A tyrosine sits on one of the β-strands of this target, a cupin from Halobacteria, and its ring offers a broad surface for a partner to lean on. Our starting minibinder, 67 residues long, rests a helix against that ring and lays its own strands alongside the target's.

Target sequence: MRSSTATPASGGRSSPRPEGNEEAVYVLAGSGRLRTPAGELPLEPGDYAALPAGREGAHRVVNDGDDSLRYLVVSTMVTPDVTVYPDSDAVGVFTGAAPGGEGDRPVHGYFPRSAAVDYWTEVATGAEGESEGEGD

Starting binder: QPFKRIFLGSFNRKLYEPLEKLSEVEDDEELKKIMEEIAEIIGPISIKLKLLNPDGELVEYIFSYGN

This is the structural model for those sequences.
């Protein structure tokens, strides 16, 4: 067993989304809603939601009731992985130790997606490439 | 049409039963057995217990199993 953490959350934010790791949610107590790209679903004790890696697994758990909502999140620990942070439009890069794991991470960092550059902007065909590449 | 099992992704439905056992466990040895069962199905795992309050405050505990 590894250390526990406590993190305050804002009710208006999307959950960070791993591109290479799947997650599953299992509701223990209370009630709420699960927001996904496909829509919003009620959550009740015993509900099980499987969330694929990547965009299709984007989600947010919302507690719109009066009591605490208790749930488990089970996640795979594949590396390397990239995590998308939709609210800040950023990505996290992880090599070596997985997110939530321990150990060295030879490549690790958080980057705004606006920092992207084209890989081949100046290579092919001899085109002059001092310009900033068009991202997106 | 029942909402008790919501399958939005590719996770194996075999995880449902081990996850259900976790909700009832109070013994560290039984917890370890169940987490090992899950890890045999999908490989190394991280499990978070989350408590989300109506005001949006989230408390979480993180557990890792695997290599």
């Amino acid at each position: 067993m590894r250390s526990s953490t406590a993190t305050p959350a804002s009710g208006g934010r999307s959950s960070p989304r791993p591109e290479g790791n799947e997650e599953a949610v299992y509701v223990l107590a209370g009630s709420g809603r699960l927001r996904t790209p496909a829509g919003e679903l009620p959550l009740e004790p015993g509900d099980y939601a499987a969330l694929p890696a990547g965009r299709e697994g984007a989600h947010r758990v919302v507690n719109d009731g009066d009591d605490s909502l208790r749930y488990l999140v089970v996640s795979t620990m594949v590396t390397p992985d990239v995590t998308v942070y939709p609210d800040s439009d950023a990505v996290g890069v992880f090599t070596g130790a997985a997110p939530g794991g321990e150990g060295d991470r030879p490549v690790h960092g958080y980057f705004p997606r606006s920092a992207a550059v084209d890989y081949w902007t100046e290579v092919a065909t001899g085109a002059e490439g001092e310009s900033e590449g068009e991202g997106d | 049409q029942p909402f008790k099992r919501i399958f939005l992704g590719s996770f194996n439905r075999k995880l449902y039963e081990p996850l259900e056992k976790l909700s009832e466990v109070e013994d560290d040895e039984e917890l370890k057995k169940i987490m090992e069962e899950i890890a045999e199905i999908i490989g190394p795992i991280s499990i978070k217990l989350k408590l989300l309050n109506p005001d949006g405050e989230l408390v979480e505990y993180i557990f890792s199993y695997g290599n």

The tyrosine is the target's Y48, and the binder's F7, L15, Y16 and L19 gather around it. Nearby, the binder's second strand pairs with the target strand running from L69 to S75. Every structure and outcome here comes from a prediction model and its interface score, with nothing measured in an assay. Each design is compared with the reference, the best binder up to that point.

What happens with P to R at position 2, near the binder's N-terminus?

Result: Predicted binding is about the same. The proline has no steady contact with the target, and the arginine only brushes the target's P45 and G46. The binder's F7 gains a backbone hydrogen bond to the target's A50, with no clear benefit.

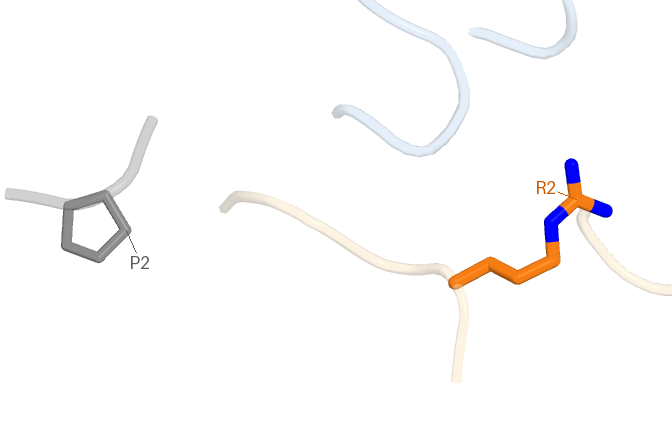
P to R at position 2, with the old binder overlaid on the new pose, the old side chain gray and the new one orange; target residues, blue in close-ups, are too distant to appear. Here and below, any dashes link polar atoms that lie close in one sampled model; the text follows the consensus of the predictions, so the two can differ.

How about I to L at position 62, in the binder's third strand?

Result: The score hardly moves. Isoleucine skims the target's R2 to T5, whereas leucine packs against the target's G100. Meanwhile the binder's P44 loses its backbone hydrogen bond to the target's M77, so gain and loss may cancel.

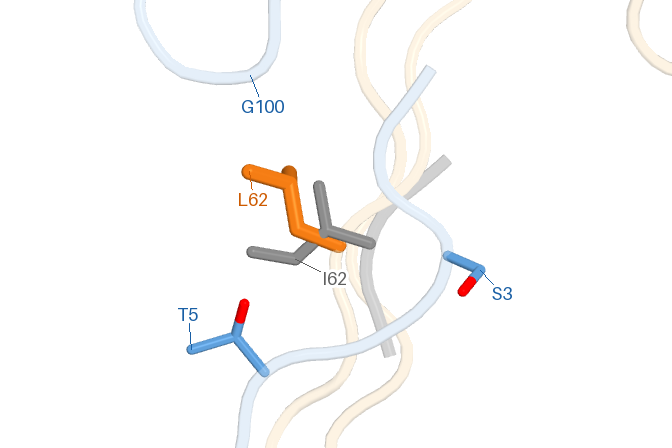
I to L at position 62, with the target's S3, T5 and G100.

What does F to M at position 7, in the loop after the first strand, do?

Result: The complex is predicted to be about as stable as before. Phenylalanine rests on the target's Y48, while methionine only grazes Y48 and A50. This ring-to-ring contact appears dispensable, perhaps because other binder residues also cover the tyrosine.

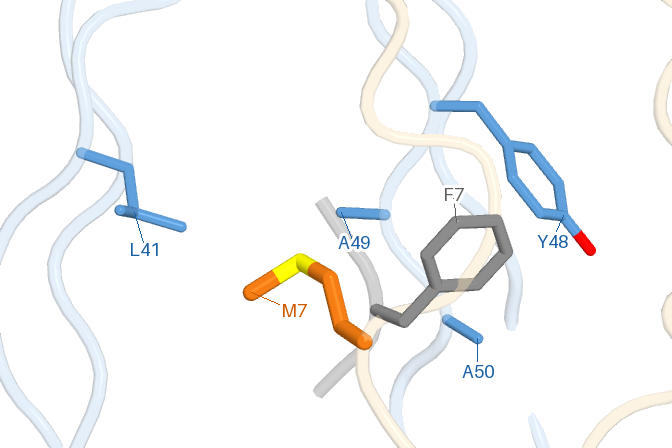
F to M at position 7, with the target's L41, Y48, A49 and A50.

Does Y to H at position 61, in the third strand, matter?

Result: It leaves predicted binding essentially unchanged. The tyrosine packs against the target's S4, and the smaller histidine just reaches S3. That packing seems to contribute little.

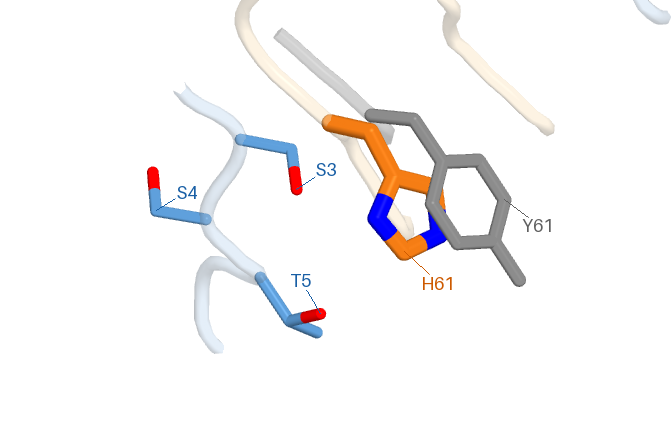
Y to H at position 61, with the target's S3, S4 and T5.

And F to Y at position 63, further along that strand?

Result: The design is level with the reference by the score. With an added hydroxyl, the ring goes from grazing the target's M1 to packing against it. A contact at the very end of a chain may be too mobile to count for much.

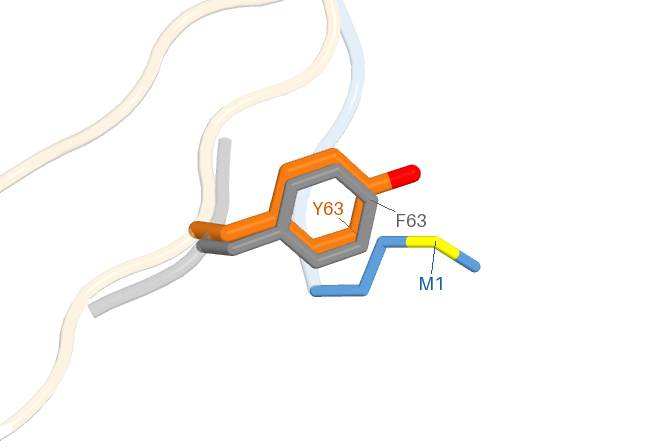
F to Y at position 63, with the target's M1.

What follows from Y to L at position 16, in the first helix?

Result: No real change in binding is predicted. Tyrosine lies against both Y26 and Y48 of the target, and leucine keeps only Y48. A smaller hydrophobic side chain apparently suffices here.

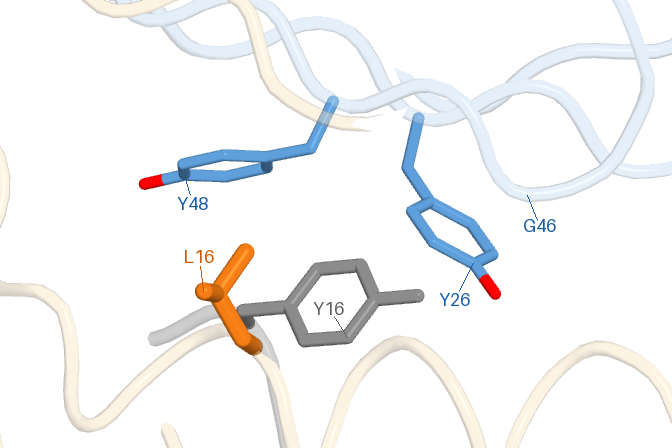
Y to L at position 16, with the target's Y26, G46 and Y48.

How does L to Y at loop position 8 fare?

Result: It scores much like the reference. Leucine lightly touches the target's A50 and P52, while tyrosine settles onto A50. Elsewhere, the binder's Y61 comes off the target's S4. The loop accepts a larger side chain without an evident reward.

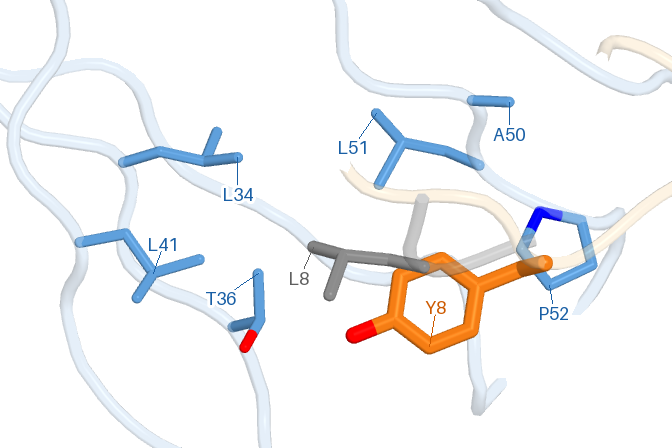
L to Y at position 8, with target residues including L41, A50 and P52.

Back in the third strand, what about I to H at position 62?

Result: Again, predicted binding holds steady. Like leucine, histidine trades isoleucine's faint contacts with the target's N-terminus for packing on the target's G100. The position seems tolerant, and the starting binder remains the reference.

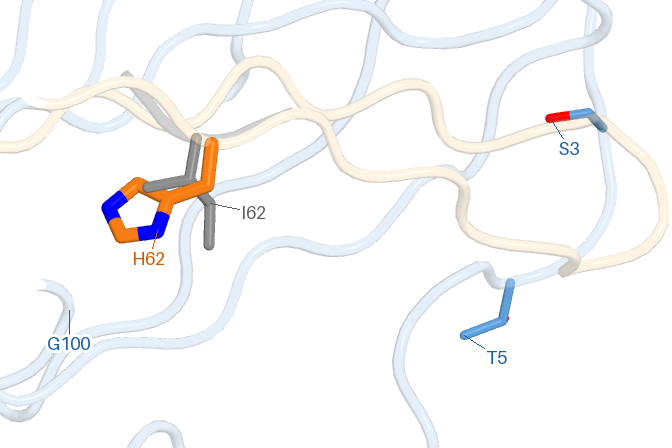
I to H at position 62, with the target's S3, T5 and G100.

What is the effect of S to I at position 46, in the second strand?

Result: This design is predicted to bind more tightly. Isoleucine keeps serine's backbone hydrogen bond to the target's S75 and its packing on M77, and also reaches the target's G100. The binder's I45 now packs on S75, and its N67 bonds to the backbone of the target's E102, although its S64 loses a hydrogen bond to G100. A β-branched, hydrophobic side chain probably both steadies the strand and fills the space beside M77. This design becomes the reference, and I46 carries forward.

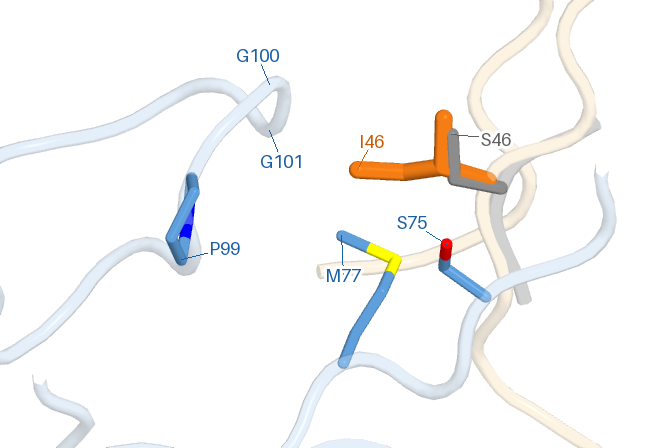
S to I at position 46, with the target's S75, M77, P99, G100 and G101.

What about L to D at position 52, toward the other end of that strand?

Result: The substitution is predicted to destabilize the complex severely. Leucine packs against the target's V61, V62 and N63. Aspartate keeps the backbone hydrogen bonds to the target's N63 and L69 but loses both valines. The likely cost is replacing hydrophobic packing with a charge that prefers water. New backbone bonds from the binder's third strand do not make up for it.

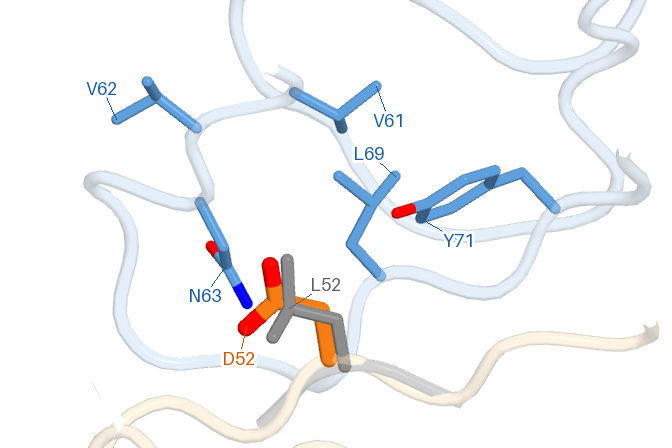
L to D at position 52, with the target's V61, V62, N63, L69 and Y71.

Does D to E at position 28, in the second helix, make a difference?

Result: It is predicted to impair binding. Aspartate forms a salt bridge with the target's R70, while glutamate finds no steady partner. The binder's S23 also loses its hydrogen bond to the target's Y26. Since the charge is unchanged, the extra methylene probably puts the carboxylate out of position.

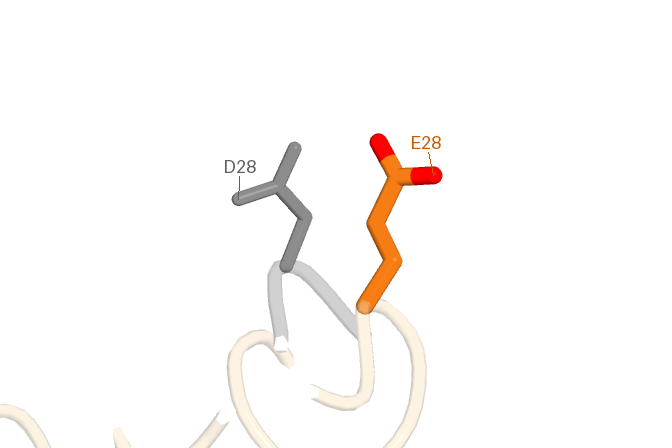
D to E at position 28, with the old binder overlaid on the new pose and no target residue near enough to draw.

What happens with I to A at position 46?

Result: The design is predicted to bind far more weakly. Alanine retains the backbone bond to the target's S75 and the contact with M77, but falls short of G100. The binder's P44 also comes off M77, and its L22 and S23 lose their contacts with the target's Y26. Alanine's small size and weaker preference for strands could both contribute.

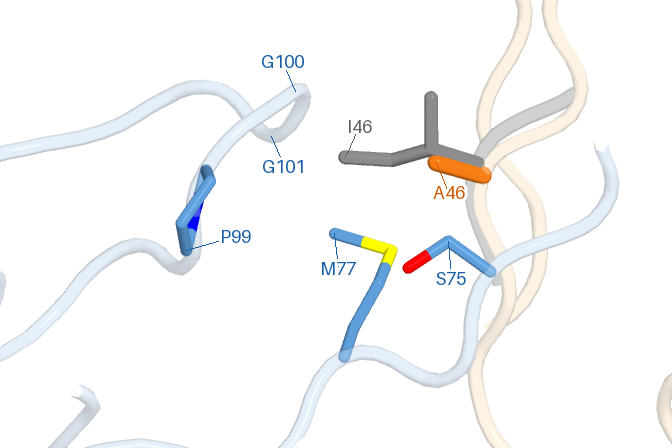
I to A at position 46, with the target's S75, M77, P99, G100 and G101.

How does P to V at position 54, in the turn between the second and third strands, play out?

Result: It is inferior by the score. Proline nestles against the target's N63, G65, D66 and D67, and valine holds only the aspartates. Proline's ring may fix the turn in a shape that matches this target loop.

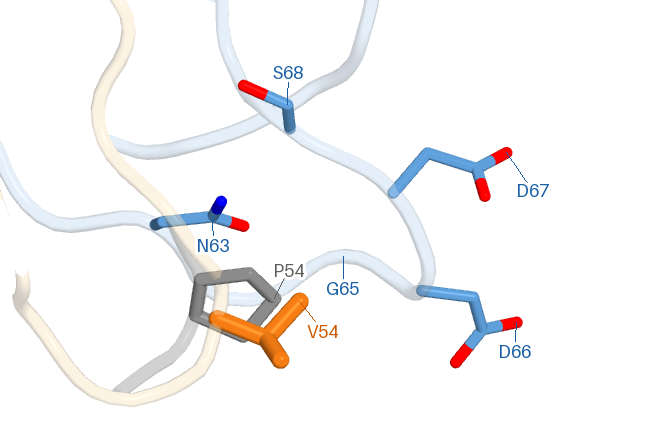
P to V at position 54, with the target's N63, G65, D66, D67 and S68.

What comes of K to Y at position 4, in the first strand?

Result: Weaker binding is predicted. In the reference, lysine only brushes the target's G46 and D47, and tyrosine makes similarly faint contact with Y48. These contacts explain little, though losing a positive charge near D47 may matter.

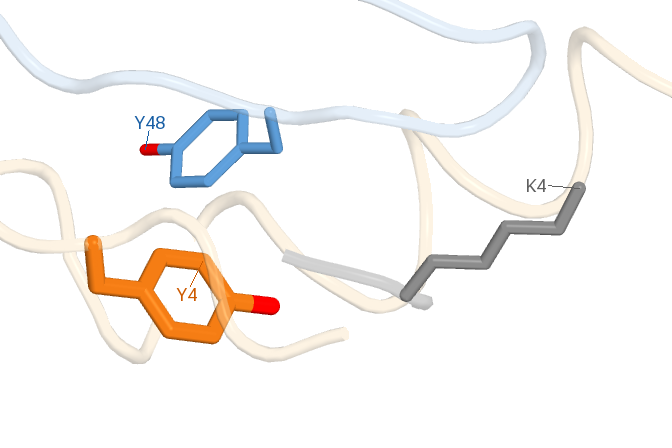
K to Y at position 4, with the old binder overlaid on the new pose and the target's Y48.

And I to E at position 46?

Result: Glutamate is predicted to impair binding, though less than alanine does. It too keeps the bond to the target's S75 and the packing on M77 while missing G100. Of the side chains tried here, only isoleucine packs on that glycine, which suggests the site rewards branched, nonpolar bulk.

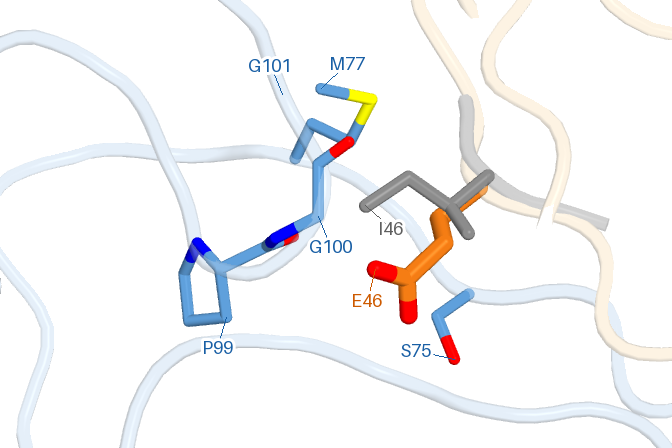
I to E at position 46, with the target's S75, M77, P99, G100 and G101.

What does L to W at position 51, in the second strand, bring?

Result: The substitution is predicted to destabilize the complex. Both side chains pack on the target's R70, so the larger ring gains no new partner, and the binder's I45 slips off the target's S75. Tryptophan may disturb the strand's fit, but the contacts leave the cause unclear.

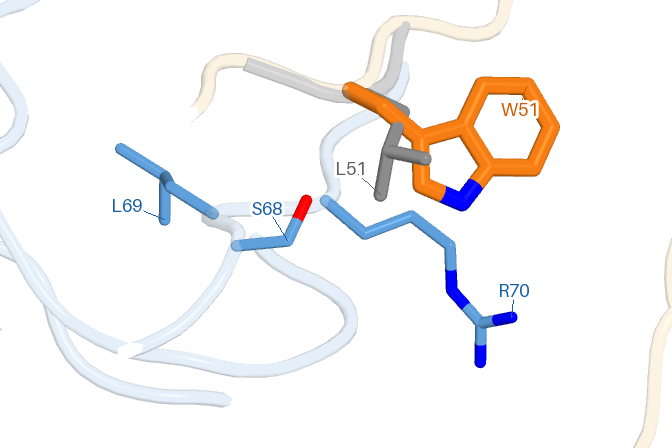
L to W at position 51, with the target's S68, L69 and R70.

How about R to W at position 5, in the first strand?

Result: This design is predicted to bind more weakly. Arginine forms a salt bridge with the target's D47, which tryptophan exchanges for packing on Y48. The binder's K4 and I6 also gain packing, but the charge pair appears to be worth more.

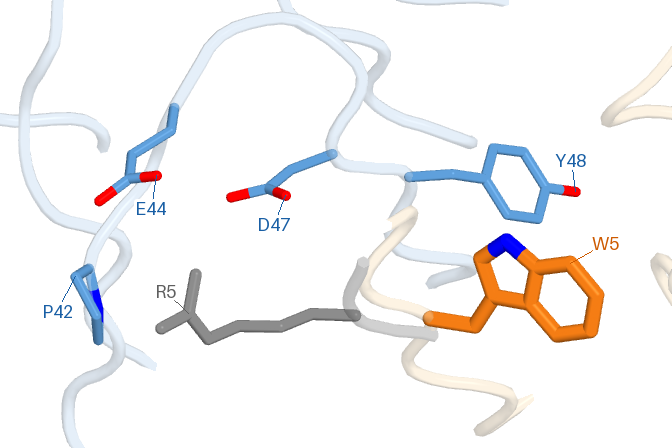
R to W at position 5, with the target's P42, E44, D47 and Y48.

What is the effect of S to D at position 64, in the third strand?

Result: It is predicted to improve binding. In the reference, serine merely grazes the target's M77, G100 and G101. Aspartate hydrogen-bonds to the backbone of the target's E102, as the binder's N67 gives up its own bond there. The binder's I62 now pairs with the target's R2, and its Y61 packs on M1. Together these gains seem to outweigh any repulsion between the aspartate and E102's nearby negative charge. This design becomes the reference.

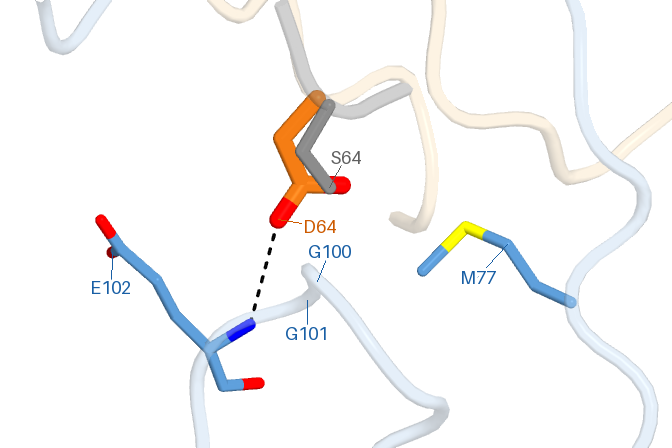
S to D at position 64, with the target's M77, G100, G101 and E102.

The best design overall carries S to I at position 46 and S to D at position 64. It is far superior to the starting binder by the score, and its interface is predicted with confidence.

Final binder: QPFKRIFLGSFNRKLYEPLEKLSEVEDDEELKKIMEEIAEIIGPIIIKLKLLNPDGELVEYIFDYGN

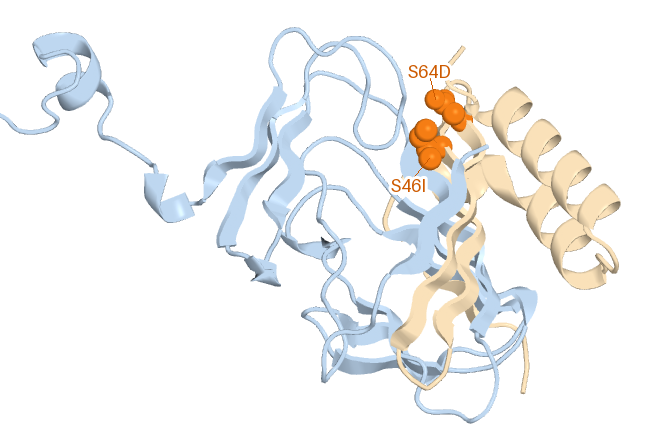
The whole final complex, with the target pale blue, the binder pale orange and the substituted side chains as orange spheres.

So what does this target want? The predictions favor a binder strand paired along the target's L69 to S75, with hydrophobic side chains at both ends: isoleucine at 46 against the target's M77 and G100, and leucine at 52 against its V61 and V62. Next to these, they favor leucine at 51 and proline in the turn at 54.

Among the binder's charged residues, the predictions favor aspartate at 28 for the target's R70, lysine at 4 and arginine at 5 near its D47, and aspartate at 64 to bond with the backbone of its E102. The binder's first helix covers the target's Y26 and Y48 with hydrophobic side chains, though positions 7 and 16 each tolerate a non-aromatic replacement. The substitutions tried at 2, 8 and 61 to 63 make little difference.

The models argue most strongly against alanine at 46 and aspartate at 52. They also disfavor glutamate at 28 or 46, valine at 54, and large aromatic rings at 4, 5 or 51.